# Fitting a nanobody to an ArsR-type helix-turn-helix protein

How does a binder grip a surface where acids and lysines are interspersed with small nonpolar patches? Covering the patches is favourable, but the charged groups beside them need partners to replace the water they lose. This is the problem posed by a largely helical site on the HTH arsR-type domain-containing protein from Robiginitomaculum sp.

Target sequence: MINDNLYEVKQMAALFDALGHYRRIIIYRALKRAGSKGVNVGALSEMTGIGETNLAHHLRMMKKGKIIRSNTVGRFTFLVLNEDELTSMLKAISA

Starting nanobody: QVQLQESGGGLVQAGGSLRLSCAASGSTFRIYYMGWYRQAPGKEREFVAAINRYGGTYYADSVKGRFTISRDNAKNTVYLQMNSLKPEDTAVYYCAVELFWEPDELYWGQGTQVTVSS

A model of the two together, with the target as the first chain:
């Protein structure tokens, strides 16, 4: 068996799982508007109206799909969109 | 069980160019991101550029427009073309990979020195 097919297919599925919830679409669009500097969790909670506990769950799902990342600057953590992930993955799955 | 071998470092004058290469071996089917970090003396290691399995790219603001990352999946090799080099680009450059399903875990090469003289 070619193991890279299984790893790759599971990662593709994880990206769709990451965006397969309406609240995560809201988060995605908020991060896109925030740009490359990103936003901290508190600001994202305010922007989306999603409480921080529920937000943590959604962010974990989005990290698993690699659609977002955390950048830590000193003691502060910022959430940033991996903007090329969606486009590159859609091209890959369509091939 | 991924091994990384960097090459292409050296001494170059400001305004010049260098091309770094990093070949991966071992369990290369597990590699999702390949990329580069750098560390100048007395400073923290910092992100430079990364490319995912499908060609999506990411750059630090300090290198955008000057550096280009590319990847040959058949050779399991990542390249960093560094143009318009400045003395502040002087650092040890480390190849790094992130695997499928293991977010926020990086595997490192040994590093290659880049020195940009005035």
């Amino acid at each position: 068996m070619i193991n890279d097919n299984l790893y790759e297919v599971k990662q593709m599925a994880a990206l769709f799982d990451a965006l397969g919830h309406y609240r995560r679409i809201i988060i995605y669009r908020a991060l896109k508007r925030a740009g490359s500097k990103g936003v901290n969790v508190g600001a994202l909670s305010e922007m989306t109206g999603i409480g921080e506990t529920n937000l943590a769950h959604h962010l974990r799902m989005m990290k698993k799909g690699k659609i977002i990342r955390s950048n830590t600057v000193g003691r502060f953590t910022f959430l940033v969109l991996n903007e090329d992930e969606l486009t590159s993955m859609l091209k890959a799955i369509s091939a | 069980q991924v091994q990384l071998q960097e090459s292409g470092g050296g001494l170059v004058q400001a305004g010049g160019s260098l091309r770094l290469s990093c070949a991966a071996s071992g369990s290369t089917f597990r590699i999702y991101y390949m990329g580069w970090y750098r560390q100048a003396p007395g400073k923290e290691r910092e992100f430079v550029a990364a490319i995912n399995r499908y060609g999506g790219t990411y750059y630090a603001d300090s290198v955008k427009g000057r550096f280009t990352i590319s990847r040959d999946n058949a050779k399991n090799t990542v390249y960093l073309q560094m143009n318009s080099l400045k003395p502040e680009d002087t650092a040890v450059y480390y190849c790094a990979v992130e695997l499928f399903w293991e977010p926020d875990e990086l595997y490192w090469g040994q590093g290659t020195q880049v020195t940009v003289s005035s």

Every structure and outcome here is computed, and none has been checked by experiment. Numbering runs sequentially along each chain rather than following an antibody scheme.

At the start, binder Y32, Y33, N52 and Y58 all hydrogen-bond to target E85. Binder Y54 lies against target M12 and M89, while CDR3 reaches target Q11 and K66. Each variant is compared with the baseline, the best design so far.

## N to E at position 52

Does N to E at position 52 weaken binding?

Prediction: Yes, it does. In CDR2, binder N52 hydrogen-bonds to target E85 and S88. The variant cannot be placed reliably, though repulsion between two neighbouring acids is a plausible cause.

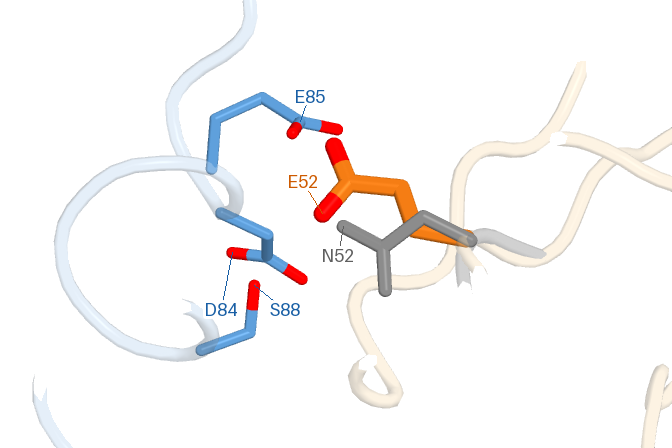
N to E at position 52, overlaid on the earlier pose, with the old side chain gray, the new one orange and target D84, E85 and S88 blue. Only one of the repeated predictions is pictured each time, with dashes for its possible hydrogen bonds; a bond that most other predictions lack is treated as absent in the text.

## T to S at position 57

Is binding increased, decreased or unchanged by T to S at position 57?

Prediction: Essentially unchanged, so threonine stays. Binder T57 in CDR2 makes a backbone hydrogen bond to target D84, which serine only grazes. That bond seems to contribute little.

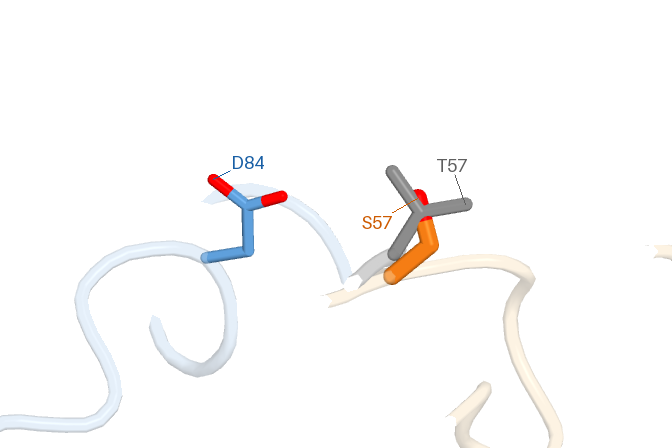
T to S at position 57, beside target D84.

## N to Y at position 52

If built, would a variant with N to Y at position 52 beat the baseline?

Prediction: Probably not; it would fall short. No dependable binding geometry emerges. A bulky ring may not fit where the compact amide links target E85 and S88.

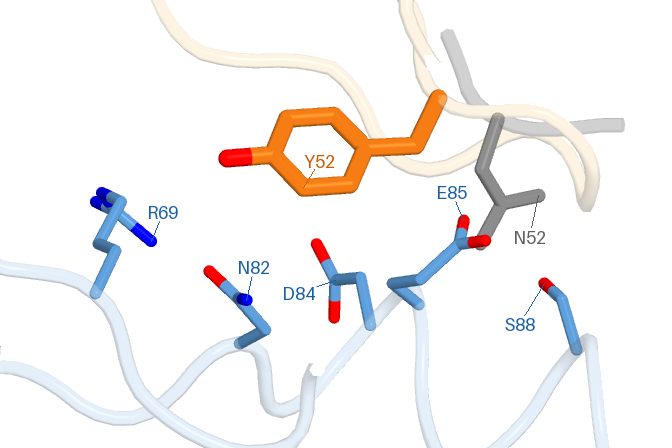
N to Y at position 52, with target R69, N82, D84, E85 and S88.

## R to Q at position 30, Y to N at 32 and N to P at 52

Do these three substitutions together hurt binding?

Prediction: Yes, they do. In the baseline, binder R30 touches target Y7, binder Y32 meets target Q11, K66 and E85, and binder N52 bonds to target E85 and S88. The variant's placement is uncertain, and no single substitution can be blamed.

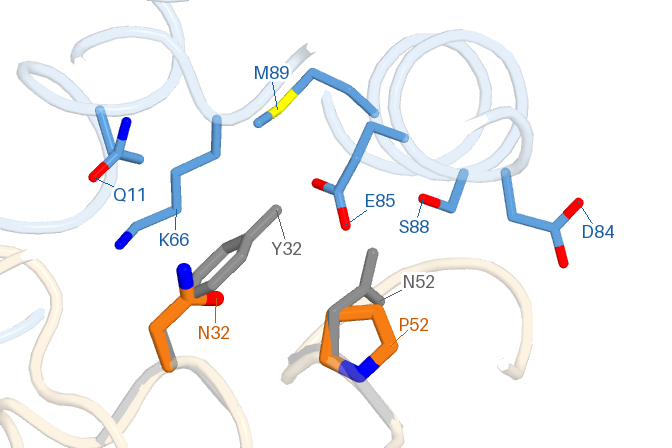
Y to N at position 32 and N to P at position 52, overlaid on the earlier pose, with target Q11, K66, E85 and S88.

## Y to S at position 32

How does Y to S at position 32 affect the thermodynamic favourability of binding?

Prediction: It goes down. Binder Y32 in CDR1 rests against target Q11, K66 and E85 and hydrogen-bonds to the last. Serine keeps a hydroxyl but probably lacks the reach, although there is no trustworthy pose to confirm this.

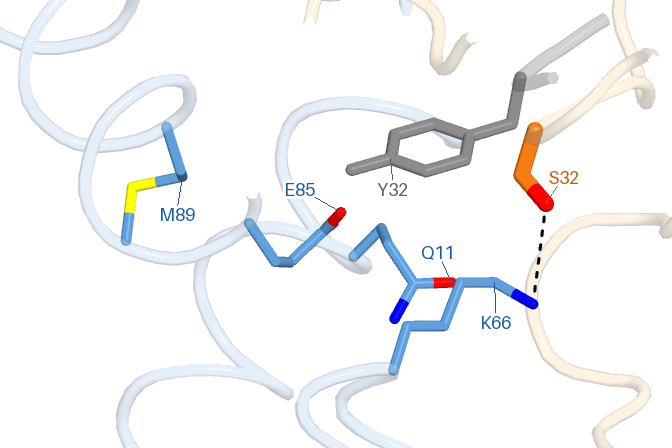
Y to S at position 32, with target Q11, K66, E85 and M89.

## Y to W at position 54

Does Y to W at position 54 weaken binding?

Prediction: No, it strengthens it greatly, and this variant becomes the baseline. Both rings at this CDR2 position contact target E8, M12, S88, M89 and A92, but the larger indole probably covers the methionines and alanine more fully. Binder W101 also gains contact with target Y7.

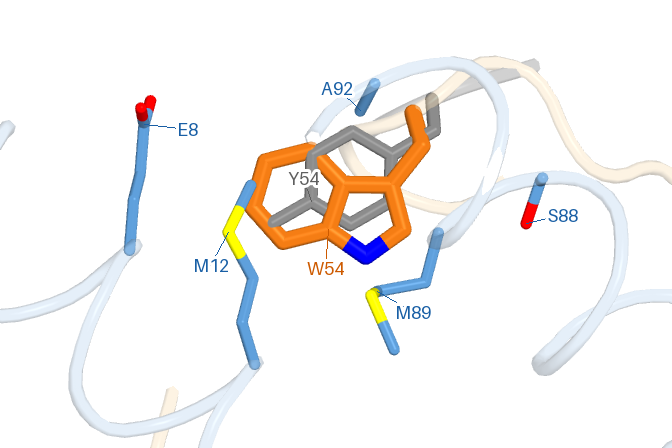
Y to W at position 54, with target E8, M12, S88, M89 and A92.

## Y to F at position 58

Does Y to F at position 58 leave binding increased, decreased or unchanged?

Prediction: Decreased. This CDR2 ring still lies against target N82, D84 and E85, but its hydrogen bonds to the latter two vanish with the hydroxyl. New bonds from binder Y33 to target N82 and binder D61 to target S36 apparently fail to compensate.

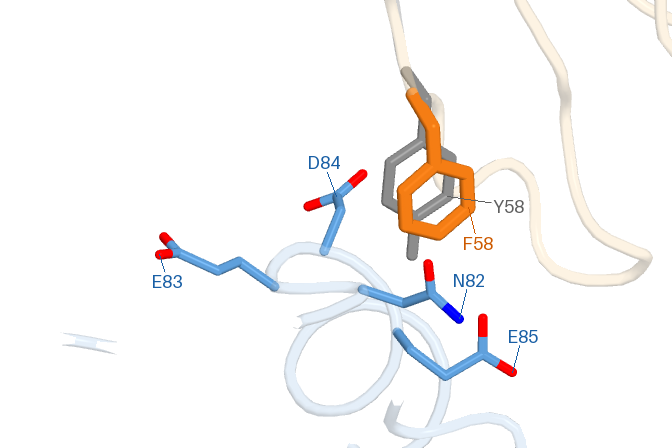
Y to F at position 58, with target N82, E83, D84 and E85.

## N to V at position 52

Would a nanobody made with N to V at position 52 outbind the baseline?

Prediction: Probably not; it would fall far short. The complex has no convincing arrangement. Valine is close to asparagine in size but cannot replace its hydrogen bonds to target E85 and S88, suggesting that polarity matters here.

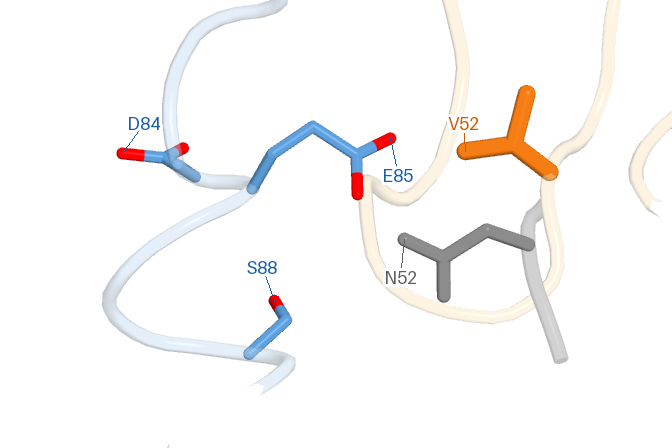
N to V at position 52, with target D84, E85 and S88.

## R to K at position 30

Does R to K at position 30 hurt binding?

Prediction: No, binding is essentially unchanged, and arginine stays. Either long, basic side chain lets this CDR1 position lean on target Y7.

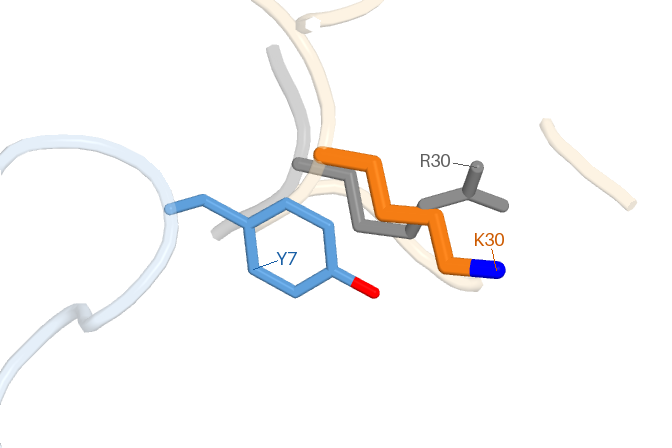
R to K at position 30, beside target Y7.

## F to H at position 29

What does F to H at position 29 do to the favourability of binding?

Prediction: It is about the same, so phenylalanine remains. Histidine preserves this CDR1 ring's contact with target Y7 and adds a backbone hydrogen bond to target N5, without evident benefit.

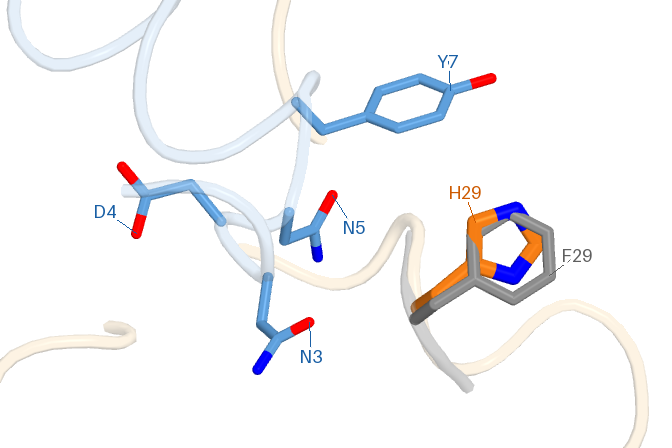
F to H at position 29, with target N3, D4, N5 and Y7.

## W to I at position 54

Does W to I at position 54 weaken binding?

Prediction: Yes, severely. Binder W54 covers the patch around target M12 and M89, whereas the isoleucine variant finds no reliable placement. Hydrophobicity alone seems insufficient without a broad, flat ring.

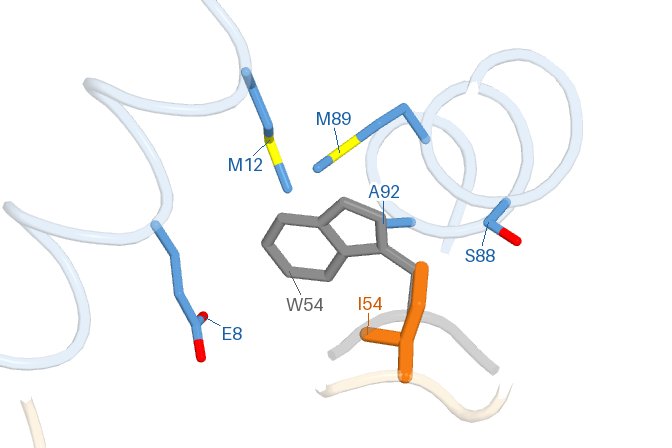
W to I at position 54, with target E8, M12, S88, M89 and A92.

## W to K at position 54

Is binding increased, decreased or unchanged with W to K at position 54?

Prediction: Sharply decreased. The pose is again uncertain. Lysine could in principle pair with target E8, but losing the ring and bringing a charge near the methionines probably costs much more.

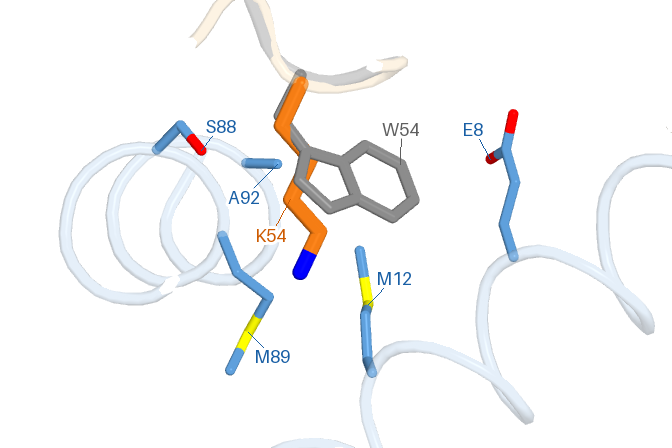
W to K at position 54, overlaid on the earlier pose, with target E8, M12, S88, M89 and A92.

## Y to F at position 33

Assuming it were built, would the variant with Y to F at position 33 beat the baseline?

Prediction: Probably not; they would be even, and tyrosine stays. This CDR1 residue loses its hydrogen bond to target E85 but still touches it and now meets target K66. Binder P103 also reaches target K63. The hydroxyl is either dispensable or offset by these contacts.

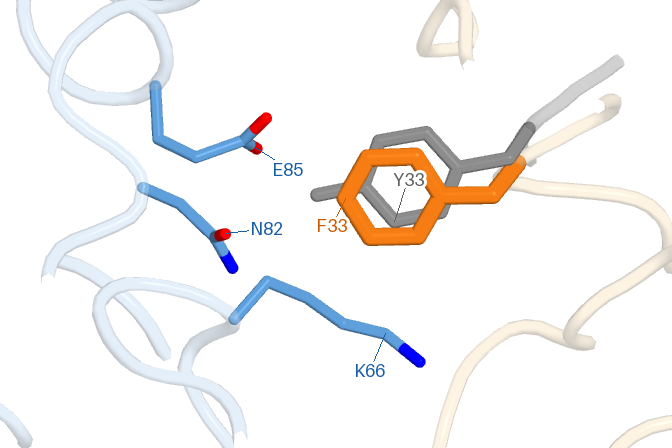
Y to F at position 33, with target K66, N82 and E85.

## D to E at position 104

Does D to E at position 104 hurt binding?

Prediction: No, it helps, and the substitution joins the baseline. Binder D104 in CDR3 hardly reaches target K63. Glutamate forms a salt bridge with that lysine, contacts target R69 and hydrogen-bonds to the backbone and side chain of target S70. The extra methylene likely supplies the reach, outweighing a lost contact between binder W101 and target A14.

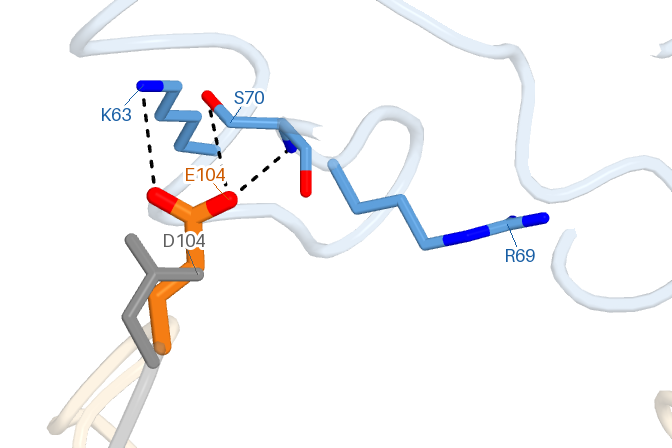
D to E at position 104, with target K63, R69 and S70.

## Y to L at position 58

How is the favourability of binding affected by Y to L at position 58?

Prediction: It drops steeply. Leucine touches only target E83, giving up tyrosine's packing and its hydrogen bonds to target D84 and E85. Binder R30 and F100 also leave target Y7, and F100 leaves target E8. New contacts from binder Y33 to target N82 and binder F100 to target A14 and K66 suggest a shifted interface.

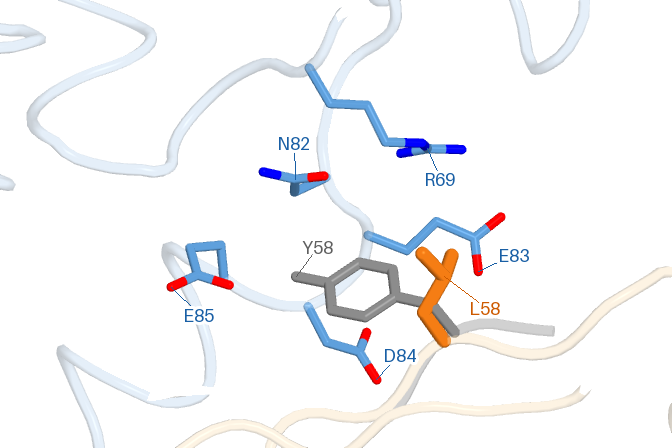
Y to L at position 58, with target R69, N82, E83, D84 and E85.

## Y to R at position 33, Y to L at 58 and W to M at 101

Do these three substitutions together weaken binding?

Prediction: No, they strengthen it, and all three enter the baseline. Binder R33 replaces a hydrogen bond to target E85 with a salt bridge, while binder L58 keeps only the contact with target N82. In CDR3, binder M101 retains target K10 and the backbone bond to target Q11, trading target Y7 for packing against Q11, A14 and K64.

Elsewhere, binder W54 and D61 gain hydrogen bonds to target E8 and S36 respectively, and binder R53 loses its salt bridge to target E8. Arginine may make the bonds from position 58 less necessary, which would explain why leucine is now tolerated, but no variant isolates that effect.

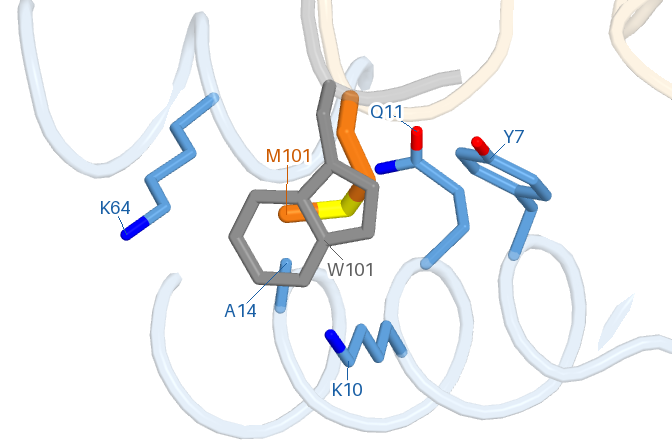
W to M at position 101, with target Y7, K10, Q11, A14 and K64.

## The resulting design

The best design overall carries R33, W54, L58, M101 and E104. Its interface is modelled with confidence, and it is predicted to bind far better than the starting nanobody.

Final sequence: QVQLQESGGGLVQAGGSLRLSCAASGSTFRIYRMGWYRQAPGKEREFVAAINRWGGTLYADSVKGRFTISRDNAKNTVYLQMNSLKPEDTAVYYCAVELFMEPEELYWGQGTQVTVSS

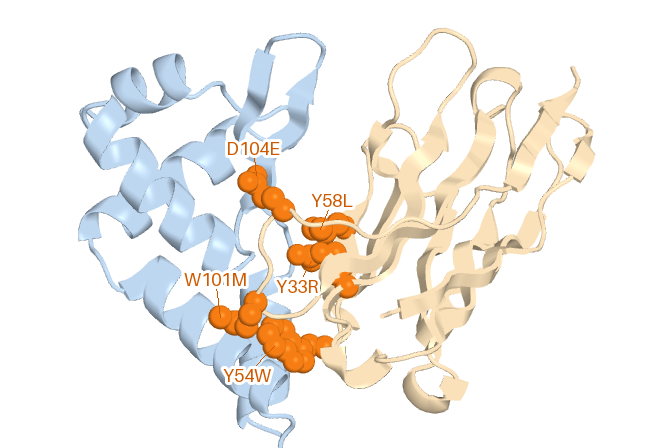
The whole final complex, with the target pale blue, the binder pale orange and side chains that differ from the start as orange spheres.

## What does this target want from a binder?

The predictions favour a broad aromatic ring at binder position 54, with tryptophan the best tried, over target M12, M89 and A92. Around target E85 and S88 they favour hydrogen-bond donors of suitable shape, notably binder Y32 and N52. At binder position 104, they prefer an acid long enough to reach target K63 and S70.

Binder position 58 does best as tyrosine when changed alone, and leucine succeeds only in the company of R33 and M101. Conservative substitutions at binder positions 29, 30, 33 and 57 make little predicted difference. The changes to avoid are isoleucine or lysine at 54, serine at 32, an acidic, bulky or nonpolar replacement at 52, and removing the hydroxyl at 58 on its own.